# Fitting a nanobody to an antibiotic biosynthesis monooxygenase

One lysine stood out on this face of the target. It sat on a helix among small alanines and glycines, with a tyrosine, a leucine, a proline and an isoleucine close by. The target was an antibiotic biosynthesis monooxygenase from a bacterium, and the binder was a nanobody.

Target sequence: MNPTDIHVIIRYRAQPGQAETALRELAALVTVVRREERDCTGIIIVQRDEDPCDFTLLETWTSREAYAGPHLQTPHIQAFKARAGGFMAGAPEITYWREGCRV

Starting nanobody sequence: QVQLQESGGGLVQAGGSLRLSCAASGHPFSNYDMGWFRQAPGKEREFVGAINRDGSTISYADSVKDRFTISRDNAKNTVYLEMNNLKPEDTAVYYCAATFAFGELELEQKNYNYWGQGTQVTVSS

Modelled complex:
């Protein structure tokens, strides 16, 4: 991972009873992203320890423009959007971060 | 699945006004960005405007800016298009569309996953 990469943090909440489905769908999506999008340099999906319906995706990208532009237009993102209303309780919160320190 | 139904279309004289409504059902309406598109006879469908899930961001095509207003009422699962100072070139079938909110507001029809049947607006000169 390059220290100048942008960190993209995406927060989702799954619908009640849909945490396993949401994880499966997110895992499938990010597998395609890592296979097909060279500008994505890393993805970690975490679930809140006390509430598995709370998801955070910790992503790294070569630029904000790569994430916010071409990435969001890919067929796999659009296909995910078409299904997301079935298992997600709300729209994702997407925020952009720069690395401050690493030890 | 989201189901959309437009209403409020009709015949109006140039300079007049119409208000279109689009009622949504199915998945929670407040999770969706909403768009209005139109298709004139013999032309491709074109963007009119869009409003994000909570109404805080609204975008309009240049040709309708300052004449059209988009609003939404999430309690009523409805998005509105208020059209003022209508012109003959506004004659078209108007479509309501929805896409799961996912960051930036979508301006292209290919990025909208759910569509209404359309409502005809005819502006006579």

The lysine is K81. In the starting model, the binder's E106 formed a salt bridge with it, while F100 and F102 packed around it. All three belong to CDR3, the loop that made most of the contacts. From CDR1, N31 reached the target's 85–92 stretch, and from CDR2, R53 lay against A91.

Everything here was computed: both the structures and the outcomes came from a model's view of the interface, and nothing was measured. Each round tested one or two mutations on the baseline, meaning the best design up to that point.

## 1. G to P at position 103

With G to P at position 103, the binder was predicted to bind the target more avidly, and the mutation joined the baseline. G103, in CDR3, had barely met the target's I94, whereas P103 packed against it. The likely gain was extra nonpolar surface beside a nonpolar residue. It outweighed some losses: T99's hydrogen bond to K81, and F102's packing on Y12 and I77.

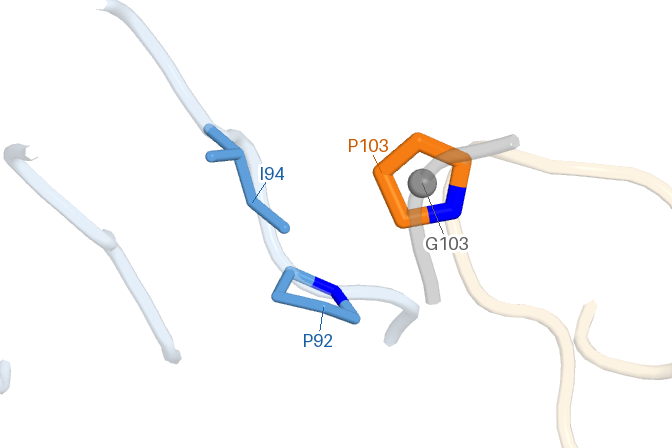
G to P at position 103, with the old side chain in gray, the new one in orange and the target's P92 and I94 in blue. In every panel, a dashed line is a polar contact in that particular model; a bond that most other predictions lack is treated as absent in the text.

## 2. E to F at position 106

The variant with E to F at position 106 was logged as likely much looser than the baseline, which stayed unchanged. E106, in CDR3, had held K81 through a salt bridge. Phenylalanine carries no charge to replace that link, which probably explains the drop. The model could not place F106 with confidence.

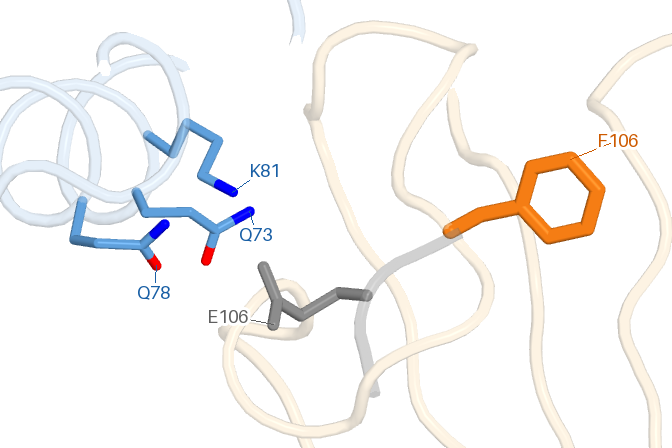
E to F at position 106, with the target's Q73, Q78 and K81.

## 3. T to P at position 99 and P to S at position 103

Next to the baseline, the variant with T to P at position 99 and P to S at position 103 was predicted to bind the target far worse, so neither mutation was kept. T99 had made only slight contact with K81, while P103 had packed on I94. Neither replacement settled into a reliable position. Serine is smaller and more polar than proline, so it probably suited I94 less well, but the round could not separate the two changes.

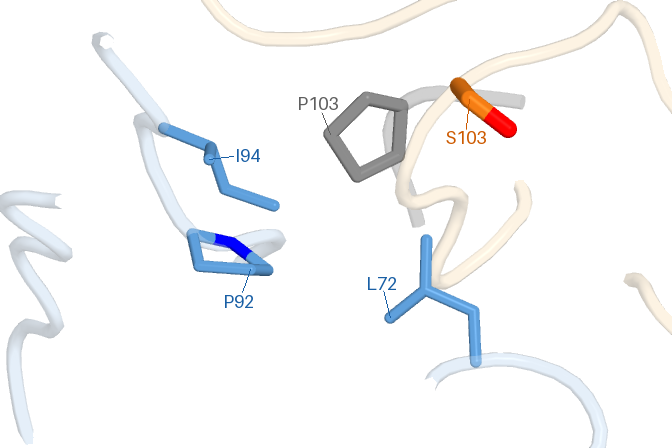
P to S at position 103, with the target's L72, P92 and I94.

## 4. T to E at position 99

The predicted effect of T to E at position 99 was strongly unfavorable for binding, and the baseline kept T99. On paper the contacts improved: T99 had only grazed K81, while E99 packed on it and formed a salt bridge. The contacts therefore do not explain the result. K81 already had an acidic partner in E106, and a second one brought no predicted benefit.

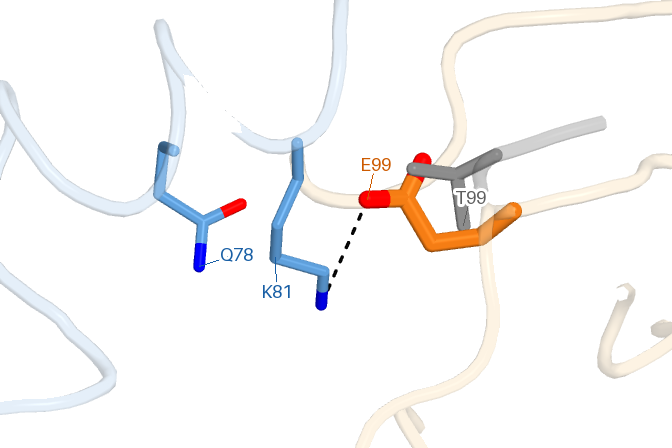
T to E at position 99, with the target's Q78 and K81.

## 5. F to I at position 100

Predicted binding by the variant with F to I at position 100 trailed that of the baseline by a wide margin, and F100 stayed. This CDR3 residue had packed on K81, A84, G85, G90 and A91. I100 had no dependable placement. Isoleucine is nonpolar too, but it is smaller and lacks the flat aromatic ring, which probably left this broad patch poorly covered.

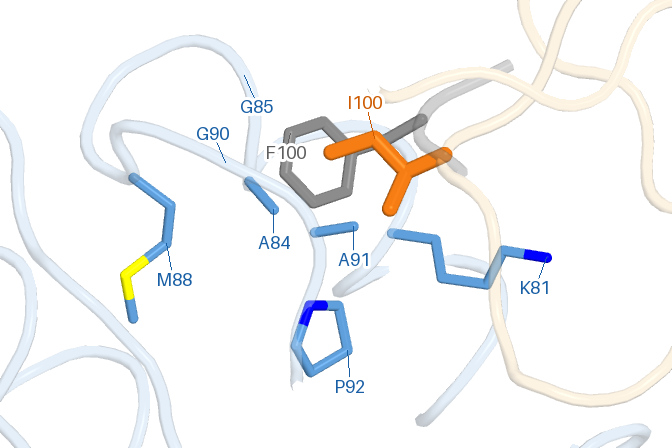
F to I at position 100, with the target's K81, A84, G85, M88, G90, A91 and P92.

## 6. F to P at position 100 and N to S at position 111

With F to P at position 100 and N to S at position 111, the binder was expected to bind the target much less avidly, and the baseline did not move. F100 had covered the patch around K81 and G85, while N111, also in CDR3, had hydrogen-bonded to Q73 and packed on Q78. Neither new residue was confidently placed. Proline offers no aromatic ring and serine is shorter than asparagine, so either change may have contributed.

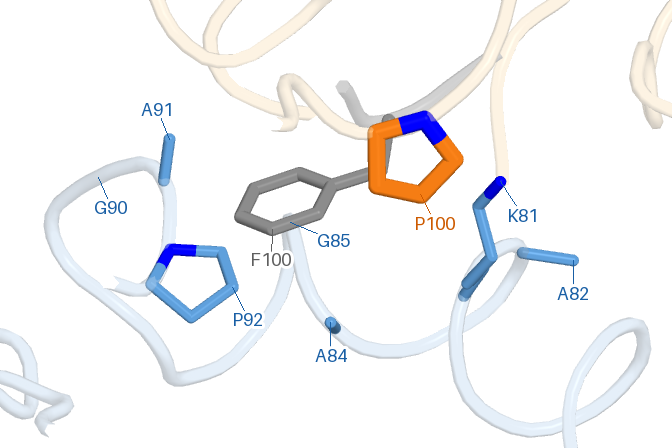
F to P at position 100, with the target's K81, A82, A84, G85, G90, A91 and P92.

## 7. R to W at position 53 and F to Y at position 100

The variant with R to W at position 53 and F to Y at position 100 was logged as likely tighter than the baseline, and both mutations were carried forward. W53, in CDR2, still packed on A91, as R53 had. Y100 packed on Y12, K81, A84, G85, M88 and P92, and its side chain hydrogen-bonded to the backbone of G90. The tyrosine kept the aromatic ring and added a polar hydroxyl, a plausible source of the gain. N31 also shifted, trading its hydrogen bond to the backbone of A89 for ones to the backbones of G85, M88 and G90. The two mutations were not tested apart here.

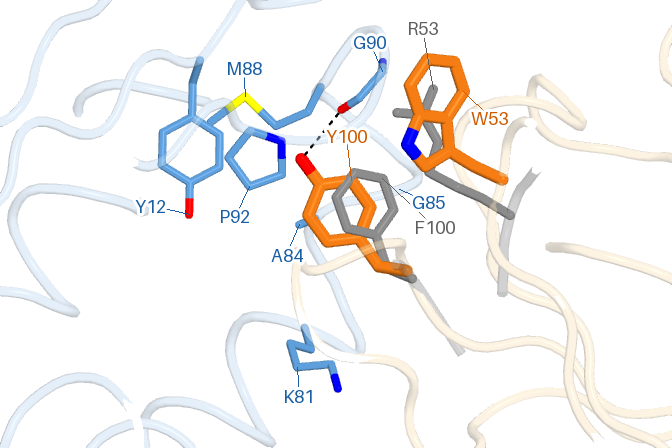
R to W at position 53 and F to Y at position 100, with the target's Y12, K81, A84, G85, M88, G90 and P92.

## 8. Y to L at position 100 and P to Q at position 103

Next to the baseline, the variant with Y to L at position 100 and P to Q at position 103 was predicted to bind the target far worse, and both mutations were dropped. Y100 had combined wide packing with a hydrogen bond to the backbone of G90, and P103 had packed on I94. The model placed neither L100 nor Q103 reliably. Leucine has no hydroxyl for that bond, and glutamine is more polar than proline, but the pair left their shares of the loss unresolved.

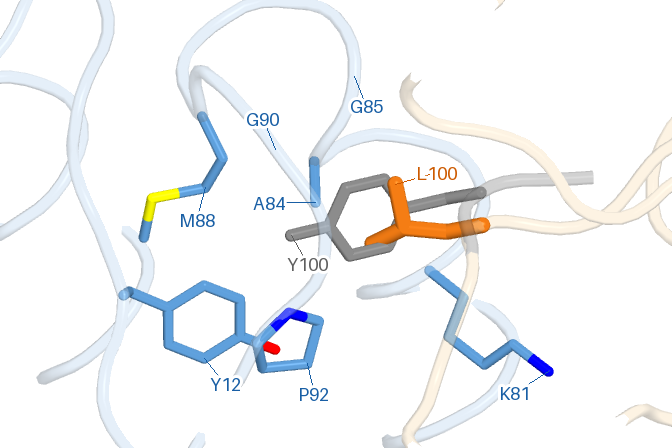
Y to L at position 100, with the target's Y12, K81, A84, G85, M88, G90 and P92.

## 9. N to K at position 111 and Y to V at position 114

The predicted effect of N to K at position 111 and Y to V at position 114 was unfavorable for binding, and the baseline kept both original residues. K111 packed on Q78, as N111 had, and gained a hydrogen bond to Q73. Y114, at the end of CDR3, had only brushed A82, and V114 had no lasting contact. H27 also lost its packing on G86. Valine is smaller than tyrosine, which may have mattered, but the contacts gave no clear account of the drop.

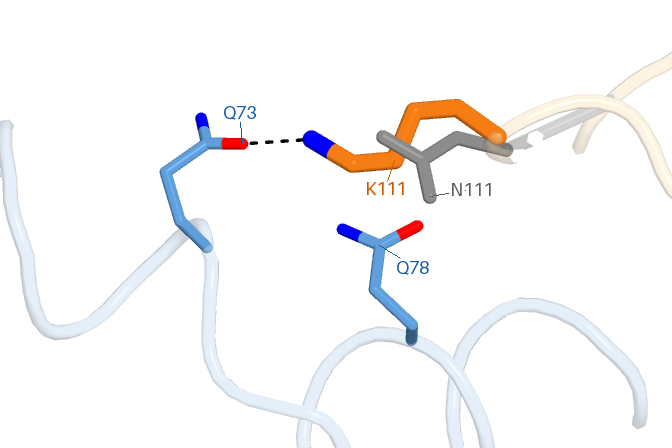
N to K at position 111, with the target's Q73 and Q78.

## 10. N to H at position 113

Predicted binding by the variant with N to H at position 113 surpassed that of the baseline, and H113 was kept. N113, in CDR3, had packed on A82 alone. H113 packed on both K81 and A82, and hydrogen-bonded to the side chain and backbone of Q78. Histidine's larger, polar ring probably let it do both jobs. F102 lost its contact with I77 along the way.

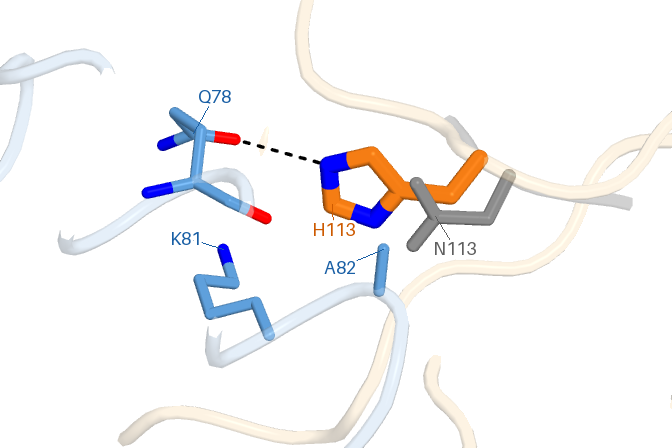
N to H at position 113, with the target's Q78, K81 and A82.

## 11. N to S at position 31 and E to K at position 106

With N to S at position 31 and E to K at position 106, the binder was expected to bind the target much less avidly, so the baseline stood. N31 had hydrogen-bonded to the backbones of G85, M88 and G90; S31 kept only the bond to G90. E106 had bridged K81, whereas K106 merely skimmed Q73. Putting a positive charge near K81 probably cost binding, though the serine may have contributed too. N111 also lost its contacts with Q73 and Q78.

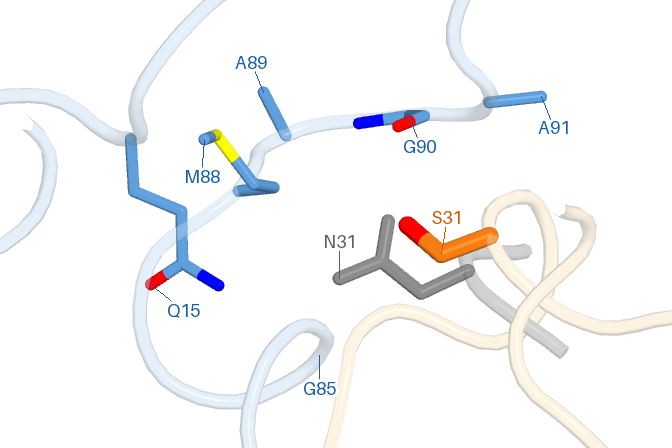
N to S at position 31, with the target's Q15, G85, M88, A89, G90 and A91.

## 12. Y to F at position 32 and F to E at position 102

The variant with Y to F at position 32 and F to E at position 102 was logged as likely much looser than the baseline, and neither mutation was adopted. Y32, in CDR1, had packed on G85, and F102, in CDR3, on L72, K81 and P92. The model had no firm position for either replacement. A charged glutamate was probably a poor fit beside L72 and P92, although the pair hid what Y to F did by itself.

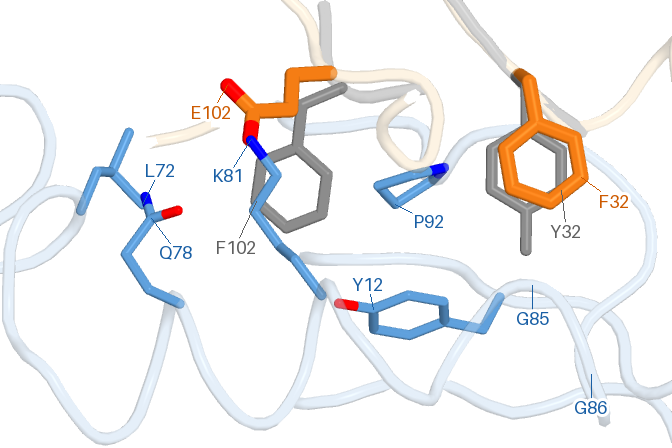
Y to F at position 32 and F to E at position 102, laid onto the earlier design's pose, with the target's Y12, L72, Q78, K81, G85, G86 and P92.

## 13. H to N at position 27

Next to the baseline, the variant with H to N at position 27 was predicted to bind the target about equally well, so the baseline kept H27. This CDR1 residue had packed on G85 and G86, and N27 did the same. Glycines offer no side chains to grip, which may be why either polar residue served.

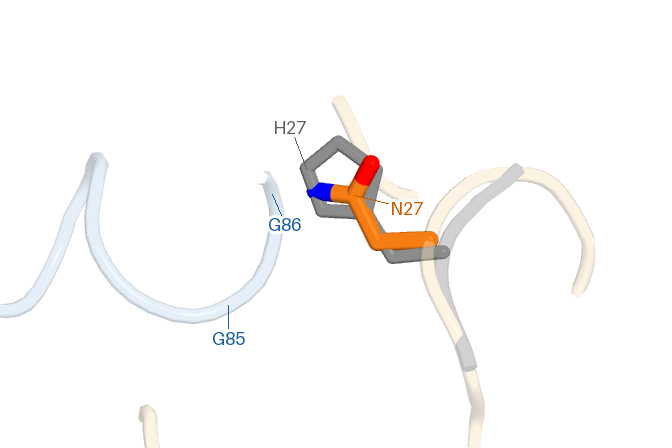
H to N at position 27, with the target's G85 and G86.

## 14. Y to L at position 100

The predicted effect of Y to L at position 100, now tested alone, was strongly unfavorable for binding, and Y100 remained. L100 packed only on K81 and A84. Gone were the contacts with Y12, G85, M88, G90 and P92, along with the hydrogen bond to G90's backbone. Leucine has neither the ring nor the hydroxyl, and losing both probably accounts for the drop.

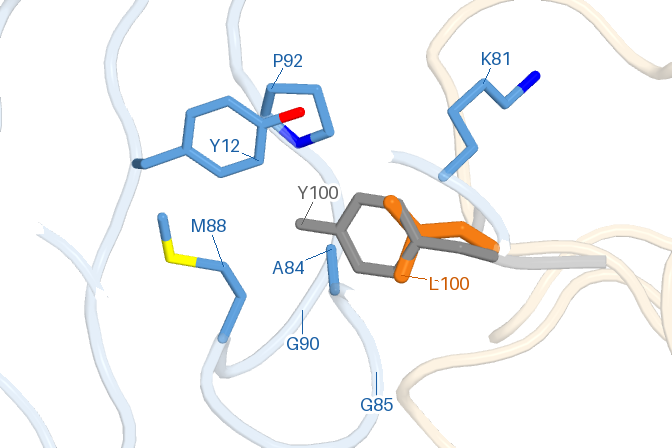
Y to L at position 100, with the target's Y12, K81, A84, G85, M88, G90 and P92.

## 15. Y to V at position 32 and F to I at position 102

Predicted binding by the variant with Y to V at position 32 and F to I at position 102 trailed that of the baseline by a wide margin, and both aromatics stayed. Y32 had packed on G85, and F102 on L72, K81 and P92. Neither V32 nor I102 was placed with confidence. Both replacements are nonpolar but smaller and not aromatic, which probably left contact surface unfilled. The round did not show which loss weighed more.

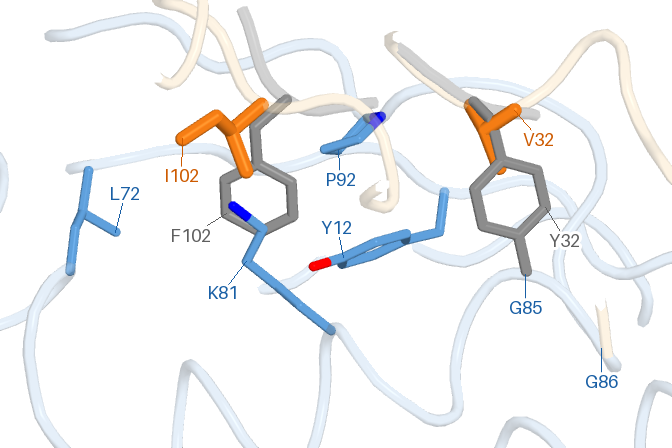
Y to V at position 32 and F to I at position 102, laid onto the earlier design's pose, with the target's Y12, L72, K81, G85, G86 and P92.

## 16. Y to H at position 32

With Y to H at position 32, the binder was expected to bind the target less avidly, and Y32 was retained. Y32 had packed on G85, which H32 hardly reached. Nearby, N31 lost its hydrogen bonds to the backbones of G85 and G90. Histidine's smaller ring probably covered G85 less well. New packing by W53 on A91 and by F102 on I77 did not make up for it.

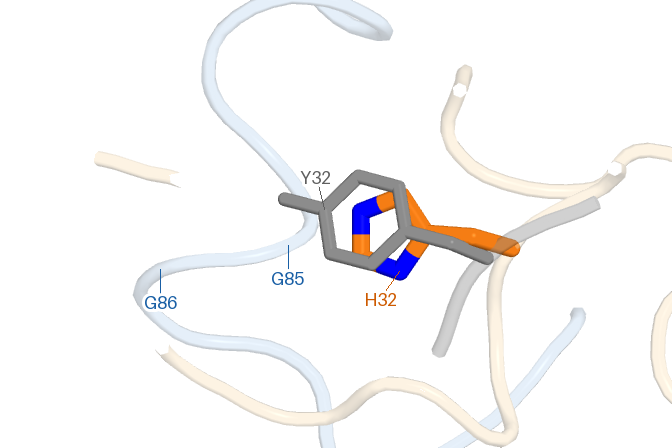
Y to H at position 32, with the target's G85 and G86.

## 17. H to N at position 27 and E to D at position 108

The variant with H to N at position 27 and E to D at position 108 was logged as likely tighter than the baseline, and both mutations were carried forward. N27 packed on G85 and G86, just as H27 had. Position 108, in CDR3, had no steady contact with the target before or after. Since H to N alone had made no real difference, the gain seemed to depend on E to D, alone or in combination. The contacts do not explain how.

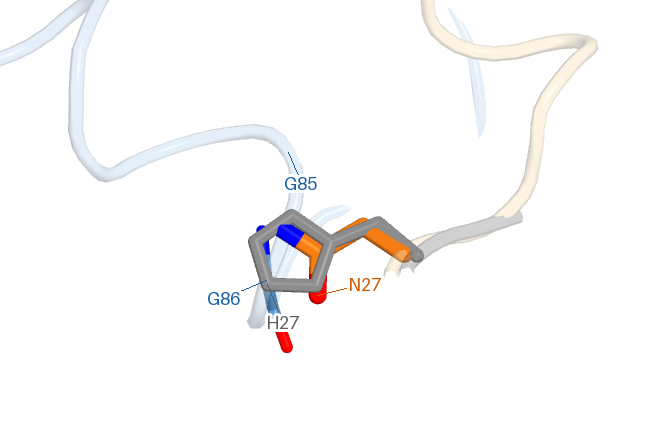
H to N at position 27, with the target's G85 and G86.

## 18. N to W at position 31

Next to the baseline, the variant with N to W at position 31 was predicted to bind the target far worse, and N31 stayed. W31 packed on Q15, M88, A89 and G90, but N31's hydrogen bonds to the backbones of G85, M88 and G90 were gone. N27 and Y32 also lost their packing on G85, and Y100 lost Y12. Tryptophan's bulk probably disturbed its neighbors.

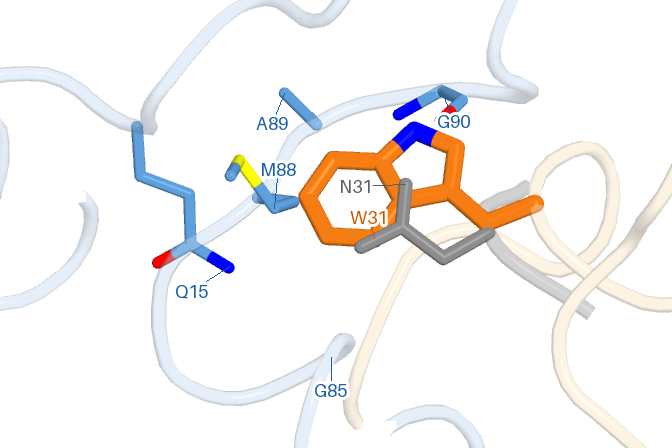
N to W at position 31, with the target's Q15, G85, M88, A89 and G90.

The best design overall was therefore the one from round 17, with N27, W53, Y100, P103, D108 and H113. It was predicted to bind far better than the starting nanobody.

Final nanobody sequence: QVQLQESGGGLVQAGGSLRLSCAASGNPFSNYDMGWFRQAPGKEREFVGAINWDGSTISYADSVKDRFTISRDNAKNTVYLEMNNLKPEDTAVYYCAATYAFPELELDQKNYHYWGQGTQVTVSS

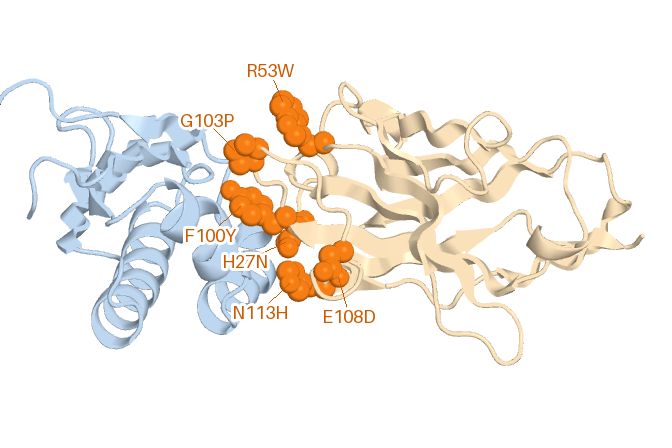
The whole final complex, with the target in pale blue, the binder in pale orange and the side chains that differ from the start as orange spheres.

## What this target wants from a binder

The predictions favored an aromatic residue at binder position 100, lying across K81, A84, G85 and the loop after them. Isoleucine and leucine each failed there alone. Tyrosine was the best residue tried, though its edge over phenylalanine came together with W53. They also favored an acid at 106 to pair with K81: phenylalanine alone was far worse, and lysine did badly in a pair. A second acid at 99 did not help.

Around that core, proline at 103 suited I94 better than glycine, and histidine at 113 suited Q78, K81 and A82 better than asparagine. In CDR1, asparagine at 31 was favored for its hydrogen bonds to the target's backbone, and bulky tryptophan was a clear thing to avoid. Tyrosine at 32 was preferred to histidine, while position 27 accepted histidine or asparagine.

Some lessons stayed tentative. Phenylalanine at 102 looked important beside L72 and P92, but it was only ever changed together with Y32. Changes at 111 and 114 were likewise never isolated, and the benefit linked to aspartate at 108 had no visible contact behind it.